# Side-chain swaps in a minibinder against NifB

The target is the FeMo cofactor biosynthesis protein NifB, or possibly one domain of it.

Target sequence: MDVRRKVCKGEERKYYRFRFARFYGGVATADCTGCNLKCFFCWSWRPRDLLIGRFYSPMDVFEKLVGIAEKNGVNKVRISGNEPTLCEKHLLRVLELFQETDLLFILETNGTLLDERYVRKLSRFDNLHVRVSLKGTNEEEFRALTGTSGFQKQLDALKNLLDHGVSFHPAVMVSFSSKQNFERLLEELKEMDPHLVKSLEVEEVVPYPHVREKIREHLRKLRS

Starting minibinder: MKEFETYDELVDYLRDEIRNSSEENREVFSDMLSFAKSFDPDEVVAAVITDDLDLFLLIKRPYR

Predicted complex (target, then binder):
Amino acid sequence: MDVRRKVCKGEERKYYRFRFARFYGGVATADCTGCNLKCFFCWSWRPRDLLIGRFYSPMDVFEKLVGIAEKNGVNKVRISGNEPTLCEKHLLRVLELFQETDLLFILETNGTLLDERYVRKLSRFDNLHVRVSLKGTNEEEFRALTGTSGFQKQLDALKNLLDHGVSFHPAVMVSFSSKQNFERLLEELKEMDPHLVKSLEVEEVVPYPHVREKIREHLRKLRS
Amino acid sequence: MKEFETYDELVDYLRDEIRNSSEENREVFSDMLSFAKSFDPDEVVAAVITDDLDLFLLIKRPYR
């Protein structure tokens, strides 16, 4: 939780980049700084570890994202980068501003902080969609990938989102999972709600051919 | 280490390296480009090339 004190300041939050991205058919993107996980192959590890960025107010973020969306003729915005849910007050204020627009707001999160209380607050926002990125298929894999425990918190987040009628879909990092473990996750998701499997997104880290053994070796070190 | 935020950034970098590199390194970059082109551009959401010329792609796609 030391990270929260460094990247959350009142209603302001630290961001390291604003950009247009091709994802979702085009999306205005705010990449926030700071995460509660230490994923082994985090694509934003440098801003995560060095806490790179500047503080922005909710209105500043709103104006930048609307400007990018208008410039590029798209109807989607997102907060991505590290972990948007770290700064709850800031996130809720941003969502309040976007509620007055016709833009789809996509929240990309690891979900580990999305307990029932937090999700209940998110359920007010009609134009919100949540992408929950599962870090592996079970607790053992979650620990190997992130360096901490918390897979059940991700499953609890999915249940909370479902129970409170928040639009969402799961994604799962599968590069380090056996077929059997992935199939077990599919069974768990199906038991929770069959639509979760239909909406499931797969994340893969695909190494050029000579790299796979290096990744396997790193994971062995994390487990030992 | 070189980080790429989009497929297009990766492809542009690899094309420049092929154009500007020695014959030995050109083959390595050409193989990387072929590998990257075997993926749907809309599914490749990030990439990294390390100083040792290892390439990693982050792929996101629907399960079905």
């Amino acid at each position: 939780m030391d990270v929260r004190r460094k990247v959350c300041k009142g209603e302001e939050r630290k961001y390291y980049r604003f950009r247009f991205a091709r994802f979702y058919g085009g999306v205005a993107t705010a990449d926030c700084t700071g995460c509660n996980l230490k994923c082994f192959f985090c694509w934003s590890w440098r801003p995560r570890d060095l806490l790179i960025g500047r503080f922005y107010s909710p209105m500043d973020v709103f104006e930048k994202l609307v400007g990018i969306a208008e410039k590029n003729g798209v109807n989607k915005v997102r907060i991505s980068g590290n972990e948007p849910t770290l700064c709850e007050k800031h996130l809720l204020r941003v969502l309040e501003l976007f509620q007055e627009t016709d833009l789809l707001f996509i929240l990309e999160t690891n979900g580990t902080l999305l307990d029932e209380r937090y999700v209940r607050k998110l359920s007010r926002f009609d134009n919100l969609h949540v992408r929950v990125s599962l870090k592996g298929t079970n607790e053992e894999e979650f620990r190997a990938l992130t360096g901490t425990s918390g897979f059940q918190k991700q499953l609890d987040a999915l249940k909370n989102l479902l129970d409170h009628g928040v639009s969402f879909h799961p994604a799962v990092m599968v590069s380090f999972s056996s077929k059997q473990n992935f199939e077990r996750l599919l069974e768990e998701l199906k038991e929770m709600d069959p639509h979760l499997v239909k909406s499931l997104e797969v994340e893969e880290v695909v190494p050029y051919p000579h790299v796979r053994e290096k990744i396997r070796e790193h994971l062995r070190k994390l487990r030992s | 280490m070189k980080e790429f935020e989009t497929y297009d950034e990766l492809v542009d970098y690899l094309r420049d390296e092929i154009r500007n590199s020695s014959e030995e390194n050109r083959e390595v970059f050409s193989d990387m480009l072929s590998f990257a082109k075997s993926f749907d551009p809309d599914e490749v959401v990030a990439a990294v090339i390390t100083d040792d010329l290892d390439l990693f792609l982050l792929i996101k796609r629907p399960y079905r």

All structures here are computed, so every effect on binding is a prediction rather than a measurement.

## The second helix and the N-terminal loop

Trial 1 makes the swap F35W in the binder's second helix, where the phenylalanine rests on target P207 and Y208. For binding to the target, F35W is predicted to be beneficial, and it is carried forward. The tryptophan keeps those contacts and extends to target V206 and P209, while binder M32 settles against target Y208. The larger ring probably covers more of this nonpolar stretch.

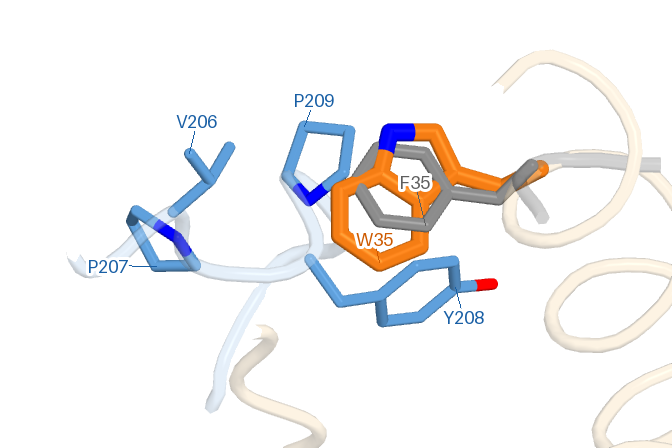
F35W beside target V206, P207, Y208 and P209, with the old side chain gray, the new one orange and target residues blue. The close-ups each come from a single predicted structure, whose polar contacts are dashed; the text counts only contacts that most of the models share.

Trial 2 introduces T6E in the binder's N-terminal loop, where threonine only grazes target R19. The modelled grip on the target tightens, and the swap is kept. The glutamate forms a salt bridge with R19, and binder E5 gains a hydrogen bond to target S44. An added negative charge plausibly suits a surface lined by target R17, R19 and R22.

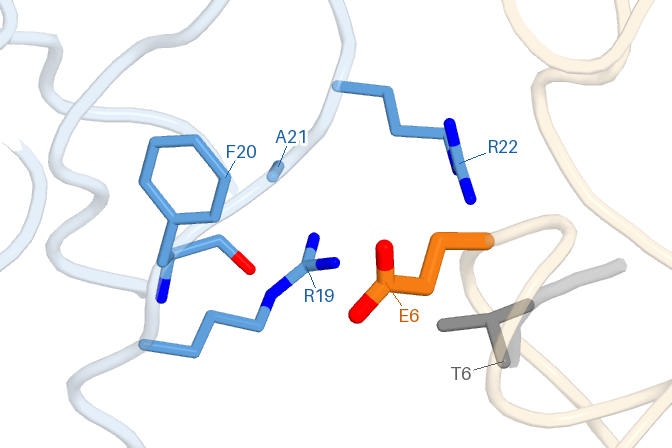
T6E with target R19, F20, A21 and R22.

## The third strand and the residues around the helices

Trial 3 combines W35Y, P41E and L58F. Binder W35 covers target V206 to P209, loop residue P41 leans on target R22, and L58, in the third strand, lies against target W43 and E203. The variant is predicted to bind far more weakly than the best design so far and is discarded. No reliable bound arrangement emerges, so there are no new contacts from which to assign blame.

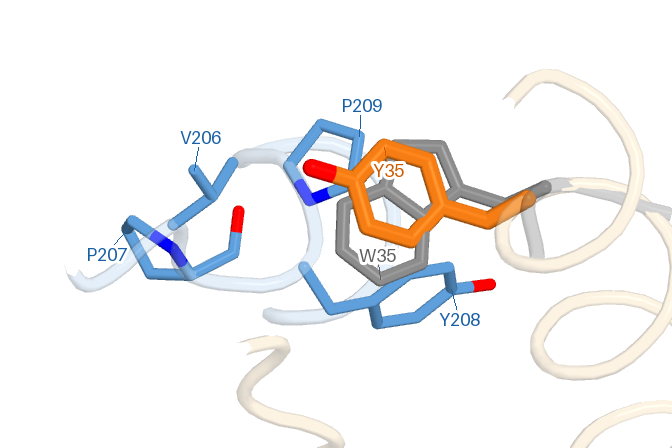
W35Y near target V206 to P209, with the variant superimposed on the earlier design's pose.

Trial 4 brings together Y7W, E9L and L58A. In the binder's first helix, Y7 brushes target R22 and E9 forms a salt bridge with target R17, while L58 again starts against target W43 and E203. With these swaps, binding is likely to be much poorer, and none is retained. The model cannot place the variant with confidence. Losing the charge pair or shrinking the leucine could each contribute, but the effects cannot be separated.

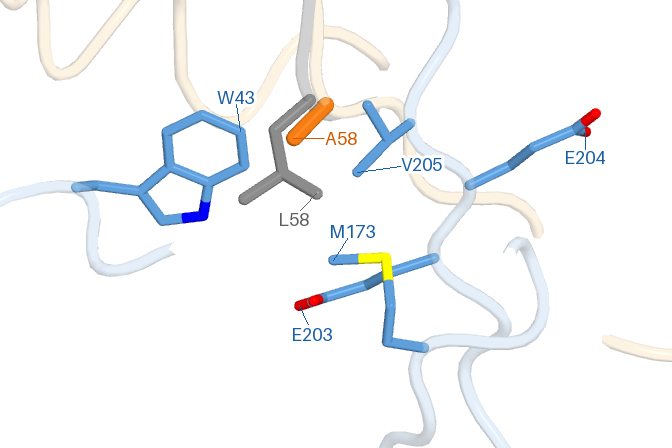
L58A with target W43, M173 and E203 to V205.

Trial 5 pairs E3Q with K60S. Binder E3, in the first strand, touches and hydrogen-bonds to target W45; K60, in the third, contacts target F23 and forms a salt bridge with target E201. The pair is computed to benefit binding, and both swaps join the best design so far. Q3 preserves the W45 interactions and adds a hydrogen bond to the backbone of target C42, while S60 hydrogen-bonds to target R131 and E201. A small neutral hydroxyl may fit between these opposite charges more comfortably than lysine, although either swap could account for the gain.

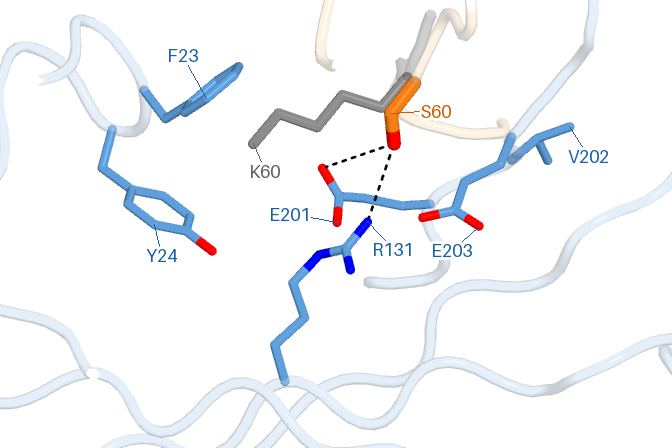
K60S among target F23, R131, E201 and E203.

## Contacts near the target's arginines and aromatic rings

Trial 6 applies E5K and W35F. Binder E5 forms a salt bridge with target R17 and hydrogen bonds with target Y16 and S44, though it also lies near target D31; W35 spans target V206 to P209. The predicted grip loosens, and the variant is set aside. K5 brings positive charge close to target R19, whose salt bridge with binder E6 disappears, and F35 reaches only target P207 and Y208. Both swaps probably cost something, since the second reverses the gain of trial 1.

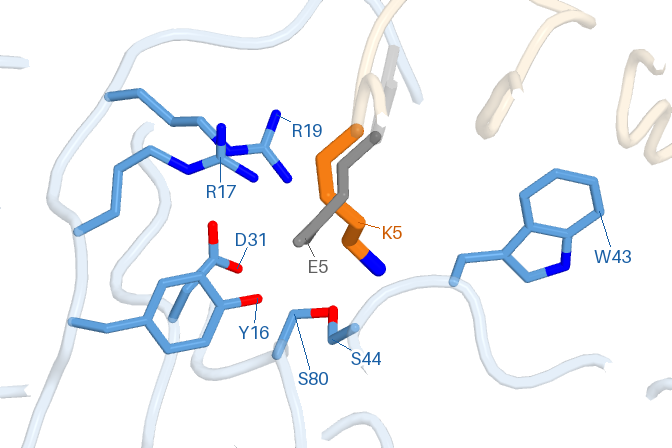
E5K with target Y16, R17, R19, D31 and S44.

Trial 7 tests V45R in the binder's second strand, where valine sits against target F23. The modelled variant is a much weaker binder than the best design so far, so valine stays. No convincing complex is found. A long cationic side chain may be a poor substitute in a nonpolar contact, particularly beside target R22.

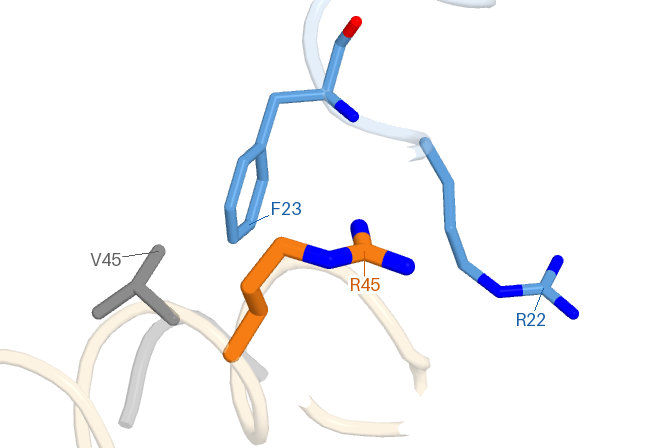
V45R near target R22 and F23, with the variant overlaid on the earlier design's pose.

Trial 8 makes E27V and D31I in the binder's second helix. E27 has no lasting contact with the target, and binder D31 only skims target Y208 and I215. If both swaps are made, binding is expected to be far poorer, and they are dropped. The variant has no dependable pose, a result that the sparse original contacts do not explain.

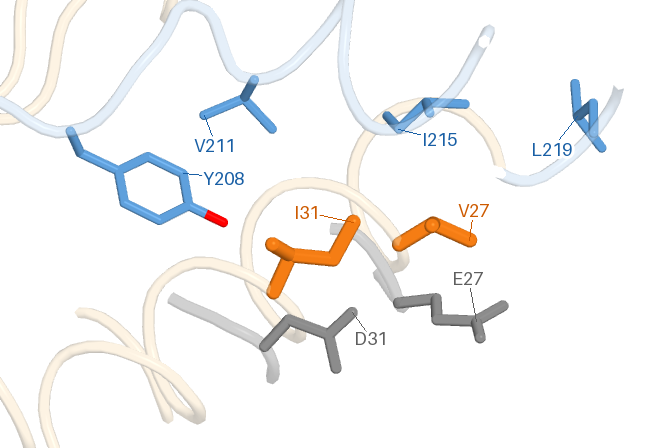
D31I and E27V with target Y208, V211, I215 and L219.

Trial 9 combines E9P, I59E and P62Q. Binder E9 pairs with target R17. In the third strand, I59 makes a backbone hydrogen bond with target E204 and rests on target V206, while P62 lightly touches target L200 and E201. The combination is predicted to be highly detrimental and is not adopted. Its position on the target is left uncertain. Proline may disturb the first helix, and glutamate puts charge into a nonpolar contact near an acidic target residue, but neither effect is isolated.

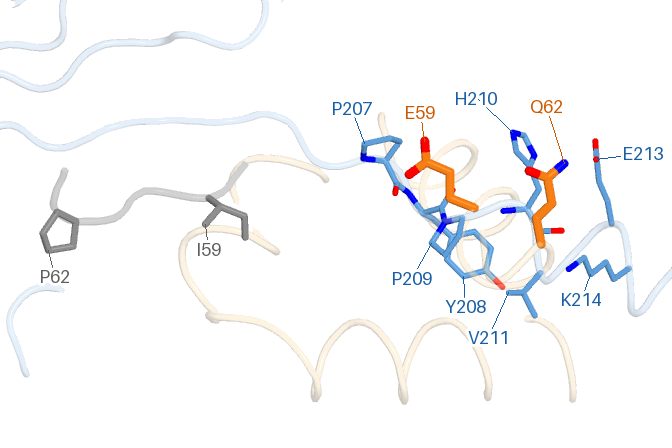
I59E and P62Q with target P207 to V211, E213 and K214, the variant laid over the earlier design's pose.

## The terminal contacts and the face against W43

Trial 10 joins E5S with Y63E. Binder E5 engages target Y16, R17 and S44. Near the binder's C-terminus, Y63 nestles among target F182, L186, V197, L200 and V202, with a backbone hydrogen bond to L200. The computed grip loosens greatly, and the best design so far stands. S5 hydrogen-bonds to target R17 and R19 but cannot form a salt bridge, and E63 retains only a glancing contact with L200. Emptying this hydrophobic pocket is a likely cause, though the swap at position 5 may share responsibility.

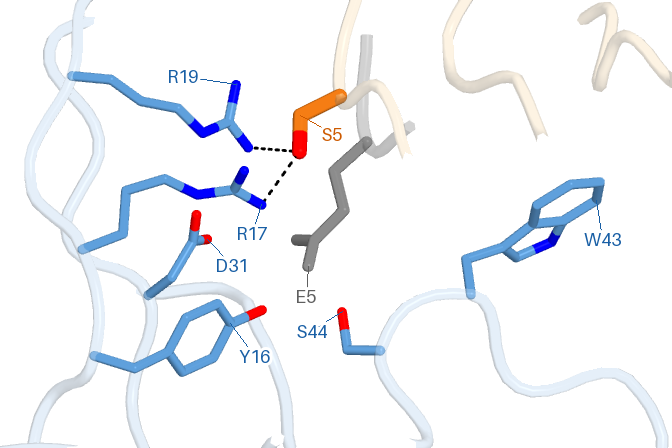
E5S with target Y16, R17, R19 and S44.

Trial 11 introduces D8S in the binder's first helix, where aspartate lies against target R22 and forms a salt bridge with it. The variant is predicted to bind about as well as the best design so far, which remains unchanged. Serine makes no persistent target contact, and binder P41 also leaves R22, while binder M1 gains contact with target W45. The salt bridge appears dispensable, perhaps because surrounding water offsets its value.

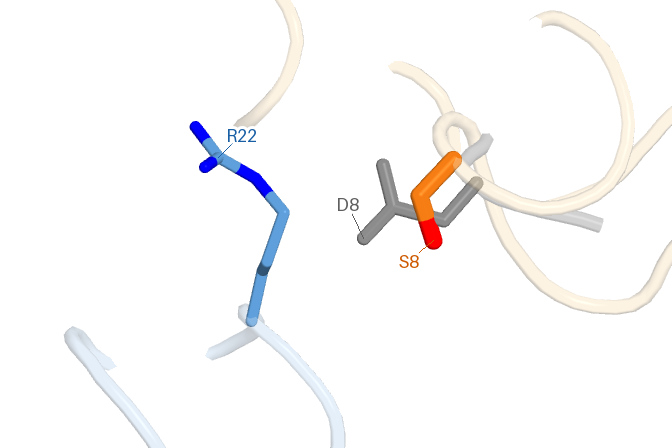
D8S beside target R22.

Trial 12 makes L58S, replacing the binder leucine that rests on target W43. With this swap, binding is likely to be far poorer, and leucine is retained. The model finds no trustworthy placement. Because the swap is made alone, it suggests that a small polar side chain cannot replace the hydrophobic contact with the tryptophan ring.

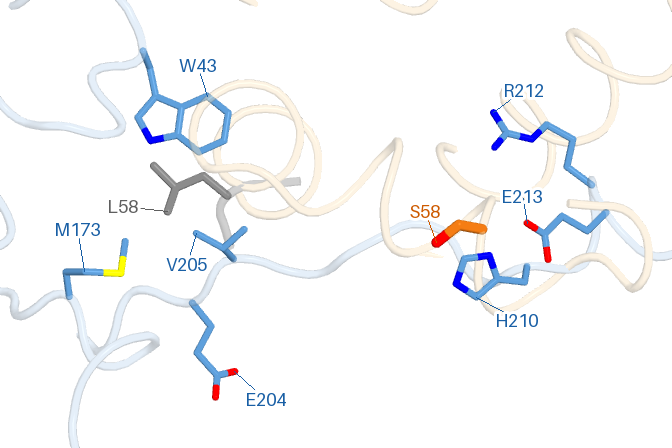
L58S with target W43, M173, E204 and V205, the variant superimposed on the earlier design's pose.

Trial 13 groups E5K, D42E and V44I. Binder E5 holds its salt bridge with target R17, loop residue D42 grazes target R22 and F23, and V44, in the second strand, just reaches F23. The modelled effect on binding is detrimental, and the swaps are rejected. K5 keeps a hydrogen bond to target S44 but lies near the like charges of target R17 and R19. E42 touches target G25, I44 makes no stable contact, and binder F39 loses target V206. Repulsion at position 5 would agree with trial 6, although lysine is never tested alone there.

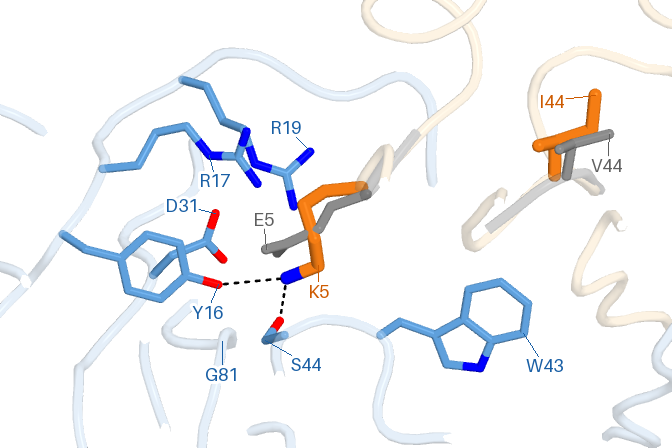
E5K and V44I with target Y16, R17, R19, W43 and S44.

Trial 14 pairs A46S with P62K. Binder A46, in the second strand, sits against target W43, and P62 brushes target L200 and E201. The expected grip loosens, and neither swap is kept. S46 stays against W43 and adds a hydrogen bond to it, while K62 makes only faint contact with target K198, L200 and E201. These contacts do not explain the decline, though burying a hydroxyl or losing proline's rigidity might.

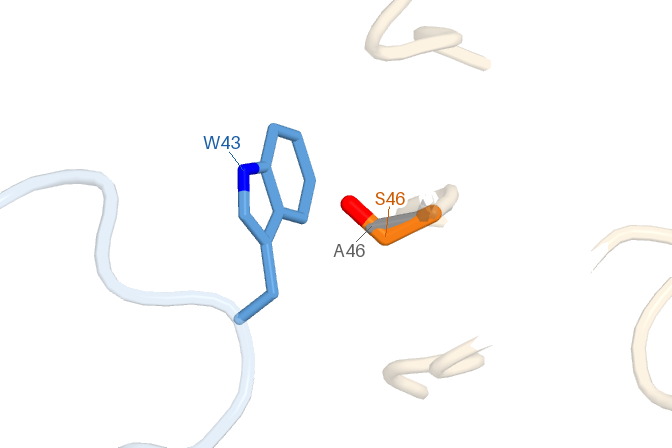
A46S beside target W43.

Trial 15 combines N25D, M32F and L58V. In the binder's second helix, N25 makes no regular target contact and M32 rests on target Y208; L58 lies against target W43. The variant is predicted to bind more strongly than the best design so far, and all three swaps are carried forward. D25 remains clear of the target, F32 meets Y208, and V58 maintains the W43 contact, although binder S60 loses its hydrogen bond to target R131. Aromatic packing by F32 or valine's preference for strands could help, but no single swap can be credited.

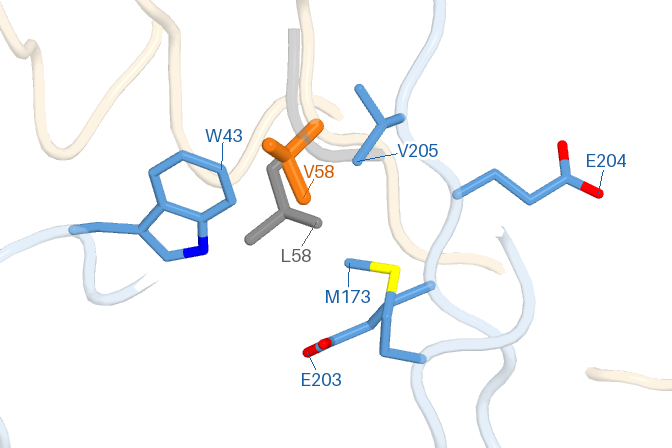
L58V with target W43, M173 and E203 to V205.

## The interface as a whole

The best design overall carries E3Q, T6E, N25D, M32F, F35W, L58V and K60S. It is predicted to bind far better than the starting design, with a confidently modelled interface.

Final minibinder: MKQFEEYDELVDYLRDEIRNSSEEDREVFSDFLSWAKSFDPDEVVAAVITDDLDLFLVISRPYR

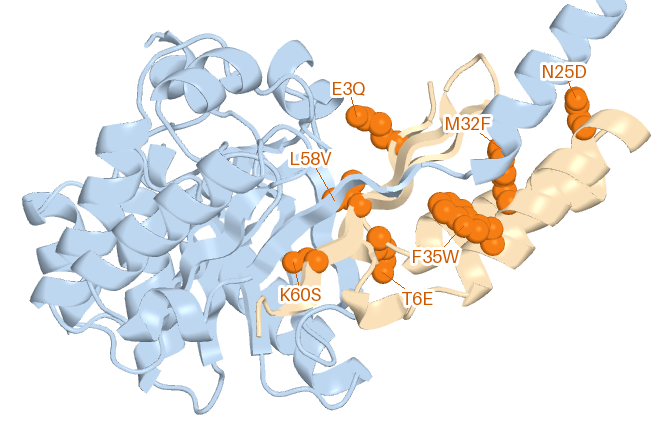
The whole final complex, with the target pale blue, the binder pale orange and side chains that differ from the start as orange spheres.

The predictions favor a binder whose third strand pairs with the target backbone, joining binder L55, L57, I59 and R61 to target Y208, V206, E204 and V202. Nonpolar side chains surround this pairing. Tryptophan at binder position 35 covers target V206 to P209, with F32 against target Y208, and binder Y63 fills the pocket around target F182 and L186. Binder V45 meets target F23, while binder A46, V48 and V58 meet target W43. Position 58 appears to need a medium-sized aliphatic residue: leucine and valine serve, whereas serine fares badly alone, as do alanine and phenylalanine in combinations.

Among polar contacts, the predictions favor glutamates at binder positions 5, 6 and 9, facing target R17 and R19, while the acid at position 8 seems optional. Binder Q3 and S60, favored as a pair, offer neutral hydrogen bonds to target C42 and W45 and to target E201, respectively. The changes to avoid are arginine at binder position 45, serine at 58 and, on the weaker evidence of combined swaps, lysine at 5 or glutamate at 59 or 63.